A nanobody against a Cytophagales SmpA/OmlA lipoprotein

The starting design was a nanobody (VHH) directed at a SmpA/OmlA domain-containing lipoprotein from Cytophagales, possibly represented here by just one domain. All structures and binding outcomes below came from a predictive model, and none was measured.

Target sequence: MRFISKISFCLLLLASSCTPPSSIGGLDLEIWRGDRGACKGQRAALEENLVSVKPGLLGKSSNEIGRLFGAPDIQQLGKRNLKTYIYFLESGPHCTDKKLVSQSKKAVFRFNAVSLLTEINIQQAMPE

Starting nanobody: QVQLVESGGGLVQAGGSLRLSCAASGYTSSIVVVGWFRQAPGKEREGVAAMRLSDDLPLYADSVKGRFTISRDKGKNTVYLQMDSLKPEDTATYYCAAMEVTRSGTAKYHWGQGTQVTVSS

This is the structural model for those sequences.
């Protein structure tokens, strides 16, 4: 009874958090999450799909974005101490040395003070 | 046109409570979040609490977690902010805001007129 109860309890806890979605609106999130820093060169092909789903992403929490897209390649506190997630779309110097400044194309996700996504910009300069 | 009207502000002693109301009209399907911002004199307006309309998910700024509760009466089209354990630092004009997502994927805010909350020590 104790052994069976412990197994059941662990399974219930794991089921509540186990599987991130495989896609959102045609964007392949498994490929996205598997290409950290865009260093396998796969995220570039997903840019058009990201742009198309962008309106449906606004209003998601930073935790939801992290579950969908995986850990950001760079996480910053921007102006007014607001959270920013950066996902590279193209490989670059950051793939060999994460300390290197990279001007590779990136998606910049900006959150407000209650951690809701309010902006996604695709740019090639370092975010502010 | 989205219209937001706040009420329920006032003067309260530290440790006290207030409940703000935001009566809304003219919502469109592109309005995805309704919530509360505040602005103290000489400071920038900051987000306090928000409710996502699709699933009633509440979200809070760290400074108010555990003290403030956002809720909604869908039948009255009204969003509430219950503010408990008030501190002098909570003194501000509180604004109801609705976030619209445009077709281009940008956020556009609609604002109420604001209601004053003053917390005396």
């Amino acid at each position: 009874m104790r052994f069976i109860s412990k197994i059941s309890f662990c399974l219930l806890l794991l089921a509540s958090s186990c599987t991130p979605p495989s896609s959102i609106g045609g964007l392949d999130l498994e490929i996205w999450r598997g290409d950290r820093g865009a260093c396998k060169g796969q995220r570039a092909a997903l840019e058009e799909n990201l742009v198309s789903v962008k309106p449906g992403l606004l209003g998601k929490s930073s935790n939801e974005i992290g579950r969908l897209f995986g850990a950001p390649d760079i996480q910053q506190l921007g102006k007014r101490n607001l959270k920013t997630y950066i996902y590279f779309l193209e490989s670059g110097p950051h793939c060999t040395d994460k300390k290197l400044v990279s001007q590779s194309k990136k998606a910049v996700f900006r959150f407000n003070a209650v951690s809701l996504l309010t902006e996604i910009n695709i740019q090639q300069a370092m975010p502010e | 046109q989205v219209q937001l009207v706040e009420s329920g502000g006032g003067l309260v002693q530290a440790g006290g409570s207030l409940r703000l109301s935001c009566a809304a009209s003219g919502y469109t399907s592109s309005i995805v979040v309704v919530g509360w911002f505040r602005q103290a004199p000489g400071k920038e307006r900051e987000g306090v609490a928000a409710m996502r309309l699709s699933d009633d998910l509440p979200l809070y700024a760290d400074s108010v977690k555990g003290r403030f509760t956002i809720s909604r009466d869908k039948g009255k089209n009204t969003v509430y902010l219950q503010m408990d354990s008030l501190k002098p630092e909570d003194t501000a004009t509180y604004y109801c805001a609705a976030m619209e997502v445009t077709r281009s994927g940008t956020a556009k805010y609609h604002w109420g007129q604001g209601t004053q909350v003053t917390v005396s020590s």

Residues are numbered sequentially along each chain, without an antibody numbering scheme. The nanobody sat with V33 of CDR1 and L59 of CDR2 against L116, on a target strand. Also in CDR2, R52 formed a salt bridge with target E64 and a hydrogen bond to the backbone of target G59. From CDR3, V101 rested on the target's helical P55 and loop residue L58, while A107 lay against target T118. Framework residue E44 packed against target R80 and formed a salt bridge with it.

Each trial substituted residues in the running best, initially this design, and was compared with it.

Trial 1. For the L59Y and M99F variant, we'd expect binding to be much weaker than the running best's. L59 had packed on target L116, while M99 in CDR3 had only grazed target L58, G59, L117 and T118. With both aromatics present, the model found no reliable placement for the nanobody. Crowding was a possible cause, but the pair did not reveal which substitution was responsible.

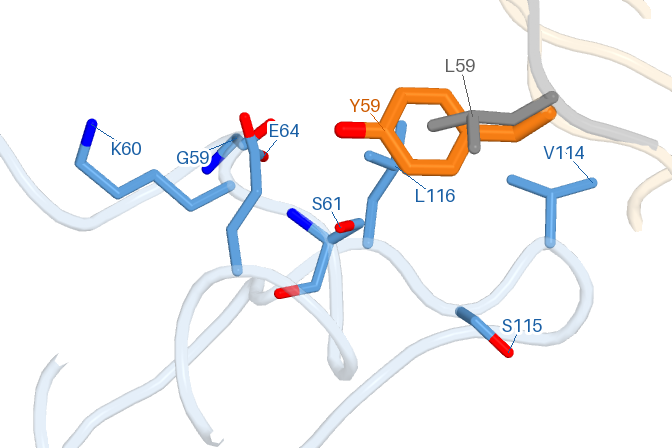
L59Y laid onto the earlier design's pose near target S61, V114 and L116, with the old side chain in gray, the new one in orange and target residues in blue. Each close-up shows one of several predicted models, with close polar atoms joined by dashes; a bond that most other predictions lack is treated as absent in the text.

Trial 2. With R52Y and T102F, the predicted strength of binding shrank sharply, and no dependable pose emerged. T102 in CDR3 had scarcely reached target P55, whereas R52 had engaged both G59 and E64. Tyrosine lacks the positive charge needed for that salt bridge, a plausible cost, although T102F could also have contributed.

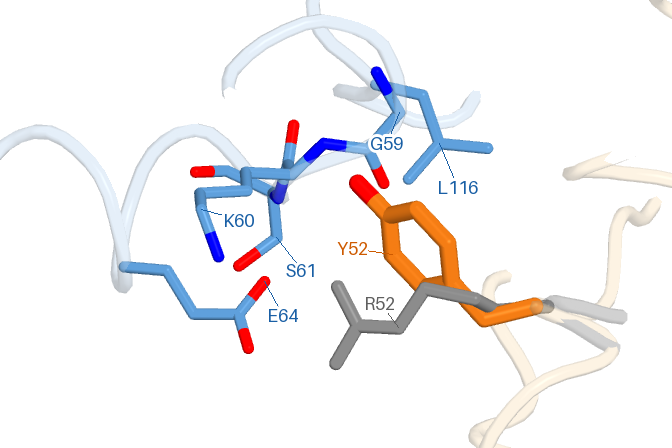
R52Y laid onto the earlier design's pose near target G59, S61 and E64.

Trial 3. When R52M was made alone, modelled binding went far down, again without a settled pose. Methionine is long and flexible like arginine, but can neither pair with target E64 nor donate a side-chain hydrogen bond to G59. This suggested that the arginine's charged tip mattered.

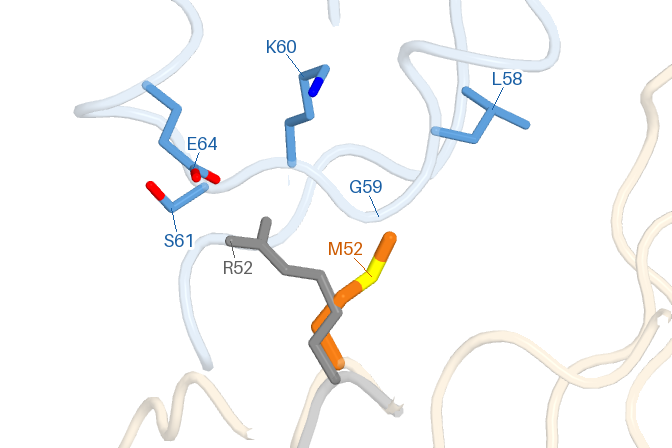
R52M laid onto the earlier design's pose near target G59, K60 and E64.

Trial 4. I31T was a predicted gain for binding, and the variant became the running best. This CDR1 position made no steady contact with the target before or after, so the contacts did not explain the result. The smaller, more polar threonine may have acted indirectly, through the loop's shape.

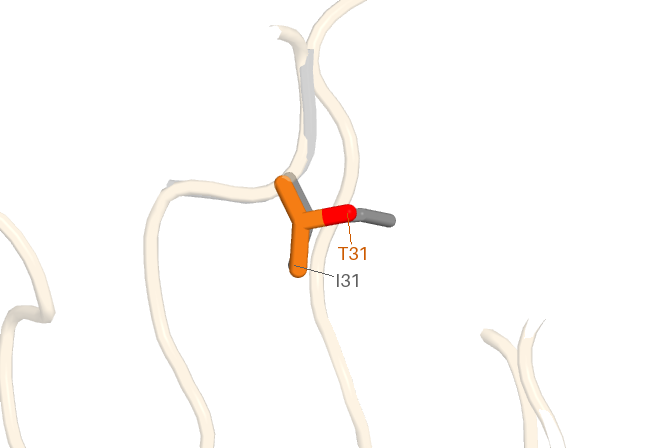
I31T, with no target residue close enough to be drawn.

Trial 5. For the V101I variant, we'd expect binding to be far weaker than the running best's. Isoleucine packed on target P55 and L58 just as valine had, so no lost contact accounted for the drop. Perhaps the space beside the helix was too snug for an extra carbon.

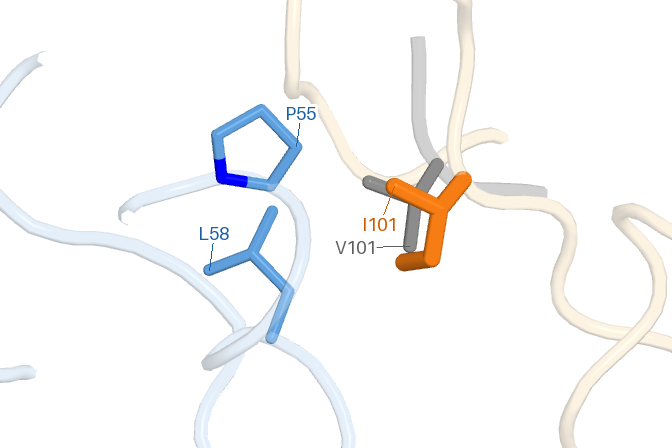
V101I beside target P55 and L58.

Trial 6. For the L59V variant, the computed strength of binding fell steeply. In the running best, L59 lay against target S61 and L116; with valine, the model could not place the nanobody with any certainty. Valine is shorter and branches at the beta carbon, next to the backbone, so it may have fitted this surface poorly.

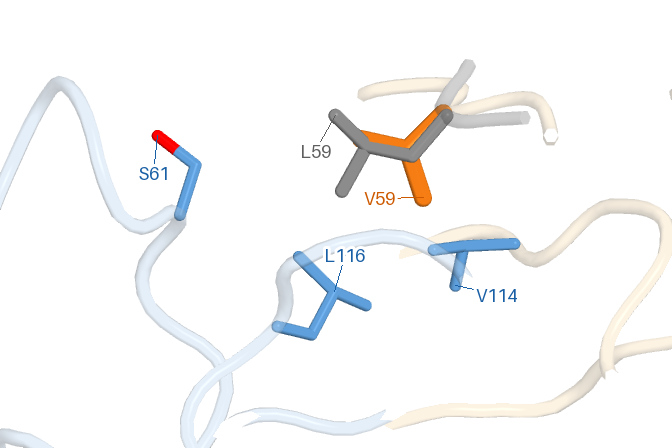
L59V near target S61, V114 and L116.

Trial 7. With G105D, predicted binding went down a long way, and the pose became uncertain. G105 in CDR3 had only brushed target K54, P55 and L58. Aspartate might in principle pair with the lysine, but any side chain takes up room and restricts the backbone angles open to glycine. Either effect could have disturbed the loop.

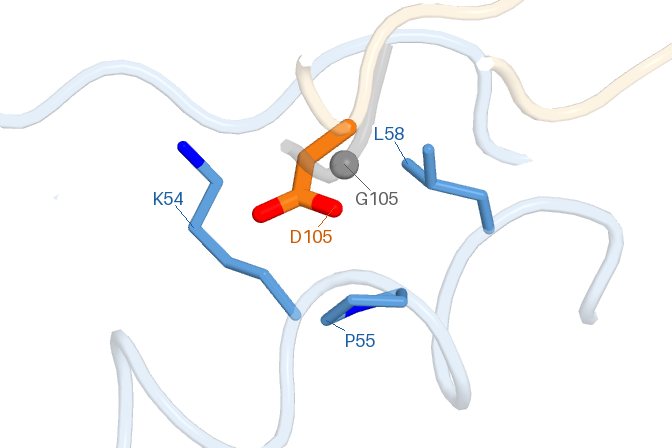
G105D near target K54, P55 and L58.

Trial 8. V101T with T106I was a computed gain for binding, and both were carried forward. Threonine, about the size of valine, kept the packing on target P55 and L58. Position 106, previously just skimming L58, now packed on target E119, whose side chain offers carbon atoms as well as a charge.

Three hydrogen bonds also appeared from the CDR3 backbone: S104 to target K54, G105 to the backbone of target I120, and A107 to the backbone of target T118. The loop seemed to have lined up along the target strand, much as neighboring strands do in a sheet. Neither substitution could be credited separately.

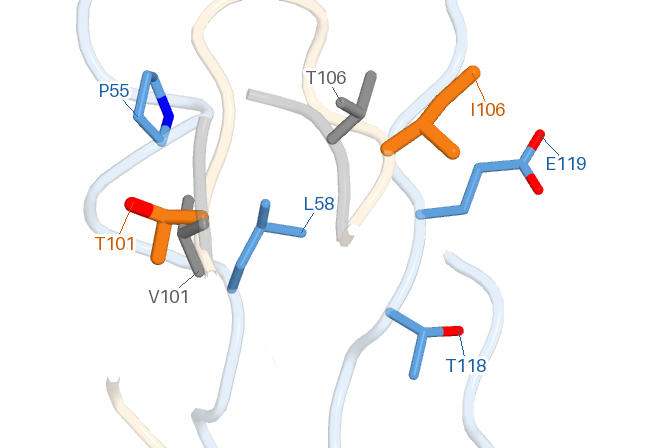
V101T and T106I with target P55, L58, T118 and E119.

Trial 9. For the T101A and A107L variant, we'd expect binding to be weaker than the running best's. A101 retained target L58 but lost P55, while L107 kept both interactions with T118 and added L58. Elsewhere, binder E46 gained a salt bridge with target R80, and binder R103 packed on P55. However, R52 lost its hydrogen bond to G59, L59 its packing on target V114, and Y109 its hydrogen bond to target N112. The interface apparently shifted, and the new contacts did not compensate.

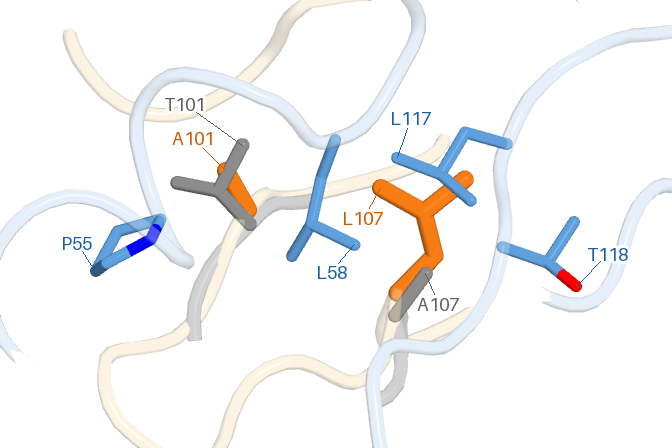
A107L and T101A with target P55, L58, L117 and T118.

Trial 10. For the L59M variant, the modelled strength of binding persisted, and the running best kept its leucine. Methionine covered the same target residues, V114 and L116. A flexible, nonpolar chain seemed an adequate stand-in on this hydrophobic patch.

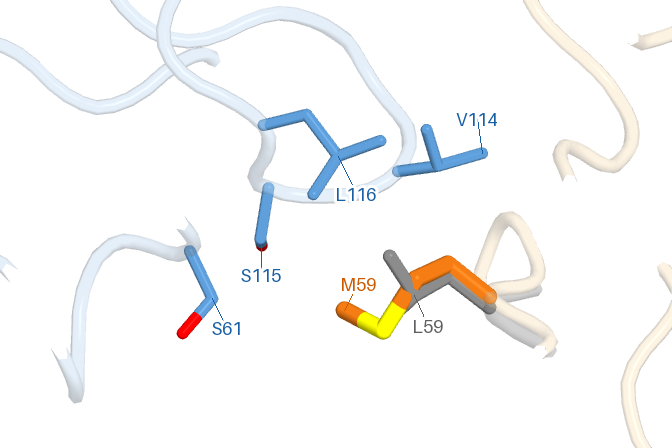
L59M beside target V114 and L116.

Trial 11. When G105S was made, predicted binding went sharply down. Serine preserved the backbone pairing with target I120 and added hydrogen bonds to K54 and to the I120 backbone. Meanwhile, S104 lost its bond to K54 and R52 lost its bond to G59. Even a small side chain here apparently unsettled other contacts, so extra local hydrogen bonds were a poor guide.

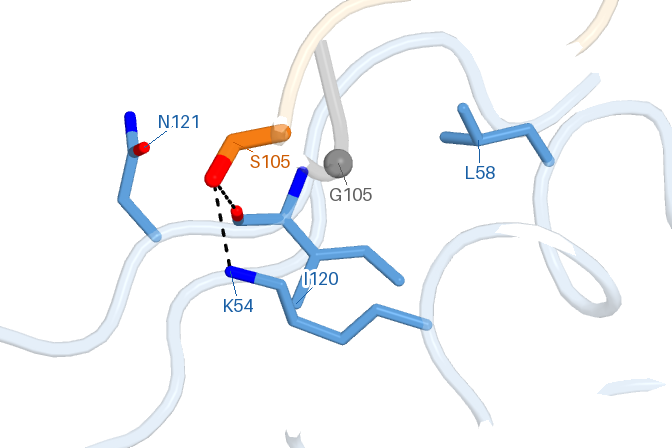
G105S with target K54, L58, I120 and N121.

Trial 12. G105H with A107H was a large predicted loss for binding, leaving no trustworthy pose. The two small residues had paired with the backbones of target I120 and T118. Histidine rings probably obstructed that close approach, though the earlier results at 105 suggested that losing glycine could have sufficed.

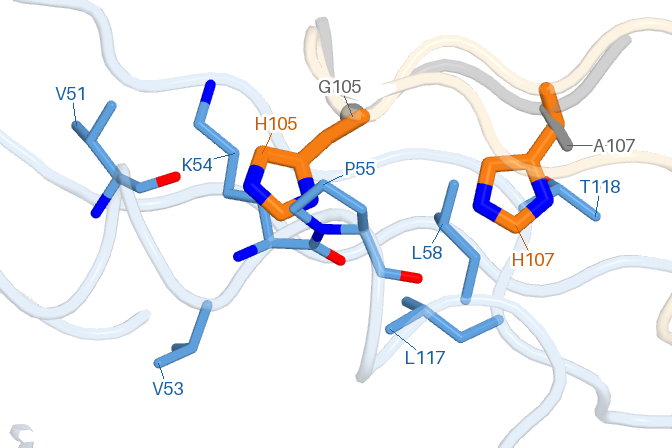
G105H and A107H laid onto the earlier design's pose near target K54, P55, L58 and T118.

Trial 13. For the S104W variant, we'd expect binding to be much weaker than the running best's. The hydrogen bond to target K54 survived, since it came from the backbone, but tryptophan added no packing and T101 lost its contact with P55. The bulky ring may have displaced CDR3 slightly.

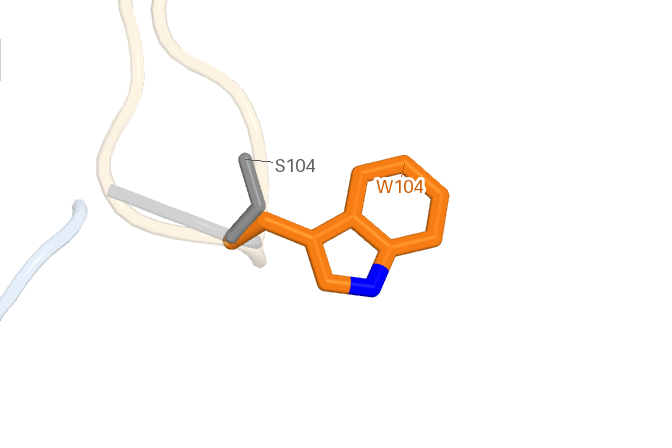
S104W, with no target side chain or backbone drawn nearby.

Trial 14. With R103S and Y109W, both in CDR3, the computed strength of binding held about level, and neither was kept. Position 103 stayed marginal, lightly touching target P55 before and K54 and P55 afterward. W109 gave up tyrosine's hydrogen bond to N112 and only grazed N112 and T118, while L59 lost contact with V114. The N112 bond therefore looked dispensable, unless the two substitutions offset each other.

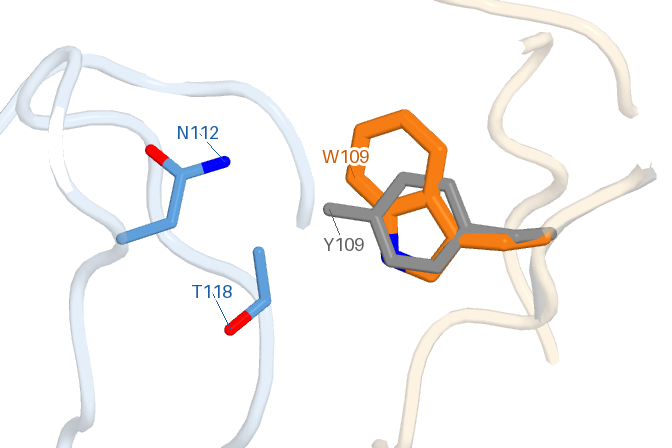
Y109W near target N112 and T118.

Trial 15. When R52P and A107H were made together, modelled binding plunged, and the nanobody had no clear placement. Proline could not reproduce arginine's bonds to target G59 and E64, and histidine put a ring where alanine had fitted against T118. Removing R52 had already been costly by itself, so the effect of A107H remained unresolved.

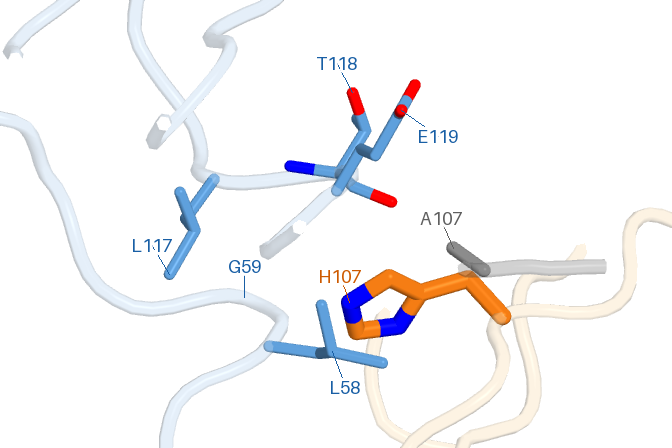
A107H laid onto the earlier design's pose near target L58, L117 and T118.

Trial 16. M99Y with I106F was a heavy computed loss for binding, with no credible pose. M99 had packed on target L58 and I106 on E119, and rigid rings may have fitted one or both places badly. As in trial 1, an aromatic at 99 accompanied a lost pose, but it was never tested alone.

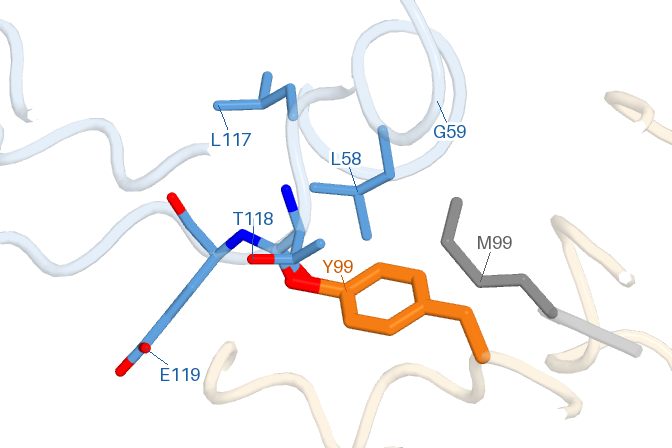
M99Y laid onto the earlier design's pose near target L58, G59 and T118.

Trial 17. For the L59I variant, we'd expect binding to be far weaker than the running best's. Isoleucine still packed on target V114 and L116, but over in CDR3, T101 lost P55. Isoleucine is the same size as leucine and beta-branched like valine, which suggested that branching near the backbone was the problem at 59.

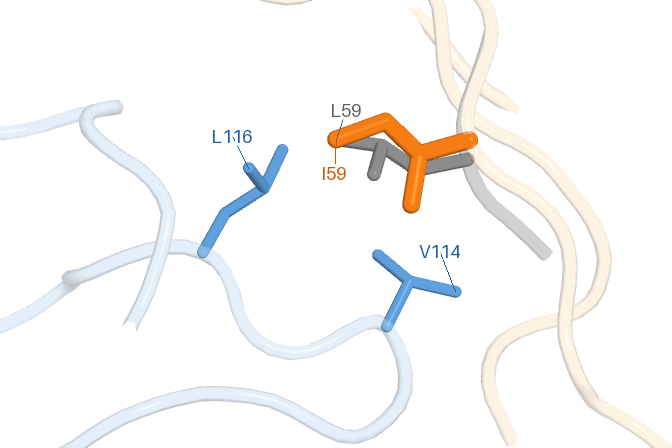
L59I beside target V114 and L116.

Trial 18. With L59Y and Y109F, the predicted strength of binding grew, and the variant became the running best. Y59 kept target V114 and L116 and extended to S61, consistent with a broad side chain that is not beta-branched suiting this patch. F109, lacking the hydroxyl, traded the hydrogen bond to N112 for packing on T118. The credit could not be divided. Tyrosine's fit here cast suspicion on M99F in trial 1, although the rest of the binder had also changed since then.

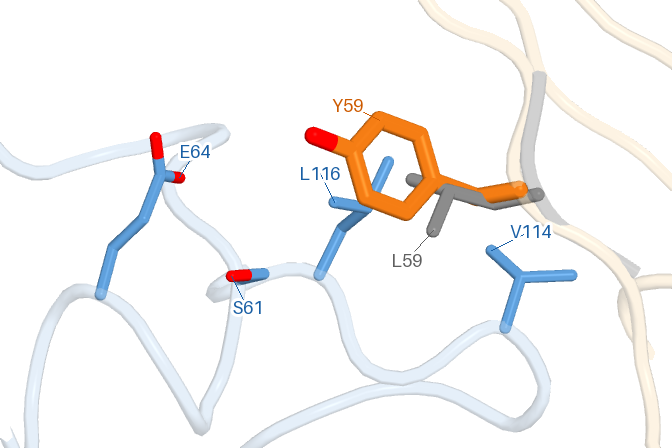
L59Y with target S61, E64, V114 and L116.

The overall best was the design from trial 18, carrying I31T, L59Y, V101T, T106I and Y109F. It was predicted to bind far better than the starting nanobody, with a well-defined interface.

Final nanobody: QVQLVESGGGLVQAGGSLRLSCAASGYTSSTVVVGWFRQAPGKEREGVAAMRLSDDLPYYADSVKGRFTISRDKGKNTVYLQMDSLKPEDTATYYCAAMETTRSGIAKFHWGQGTQVTVSS

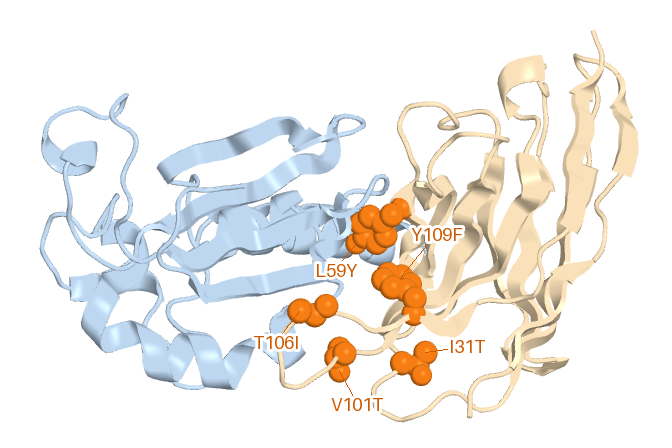
The whole final complex, with the target in pale blue, the binder in pale orange and the side chains that differ from the start as orange spheres.

On one side of the interface, the predictions favored arginine at binder position 52, bonding to target E64 and G59, and a sizeable side chain at 59 over target V114 and L116. Tyrosine served in the best design, and leucine and methionine were also accommodated. Binder V33 remained against L116, and E44 ended in a salt bridge with target K79, though neither was varied.

In CDR3, the predictions favored a backbone lying close along target T118 to I120, with glycine at 105, alanine at 107 and serine at 104, whose backbone reached target K54. Around these sat a compact threonine at 101 on target P55 and L58, methionine at 99 on L58, isoleucine at 106 on E119 and phenylalanine at 109 on T118. Away from the interface, threonine was preferred to isoleucine at 31.

The predictions argued against replacing R52 or G105, and against beta-branched residues at 59, isoleucine at 101 and tryptophan at 104. Aromatics at 99 and larger residues at 107 also looked unpromising, but were tried only alongside other substitutions. Overall, the modelled target favored side chains that packed closely while leaving the CDR3 backbone free to pair with its strand.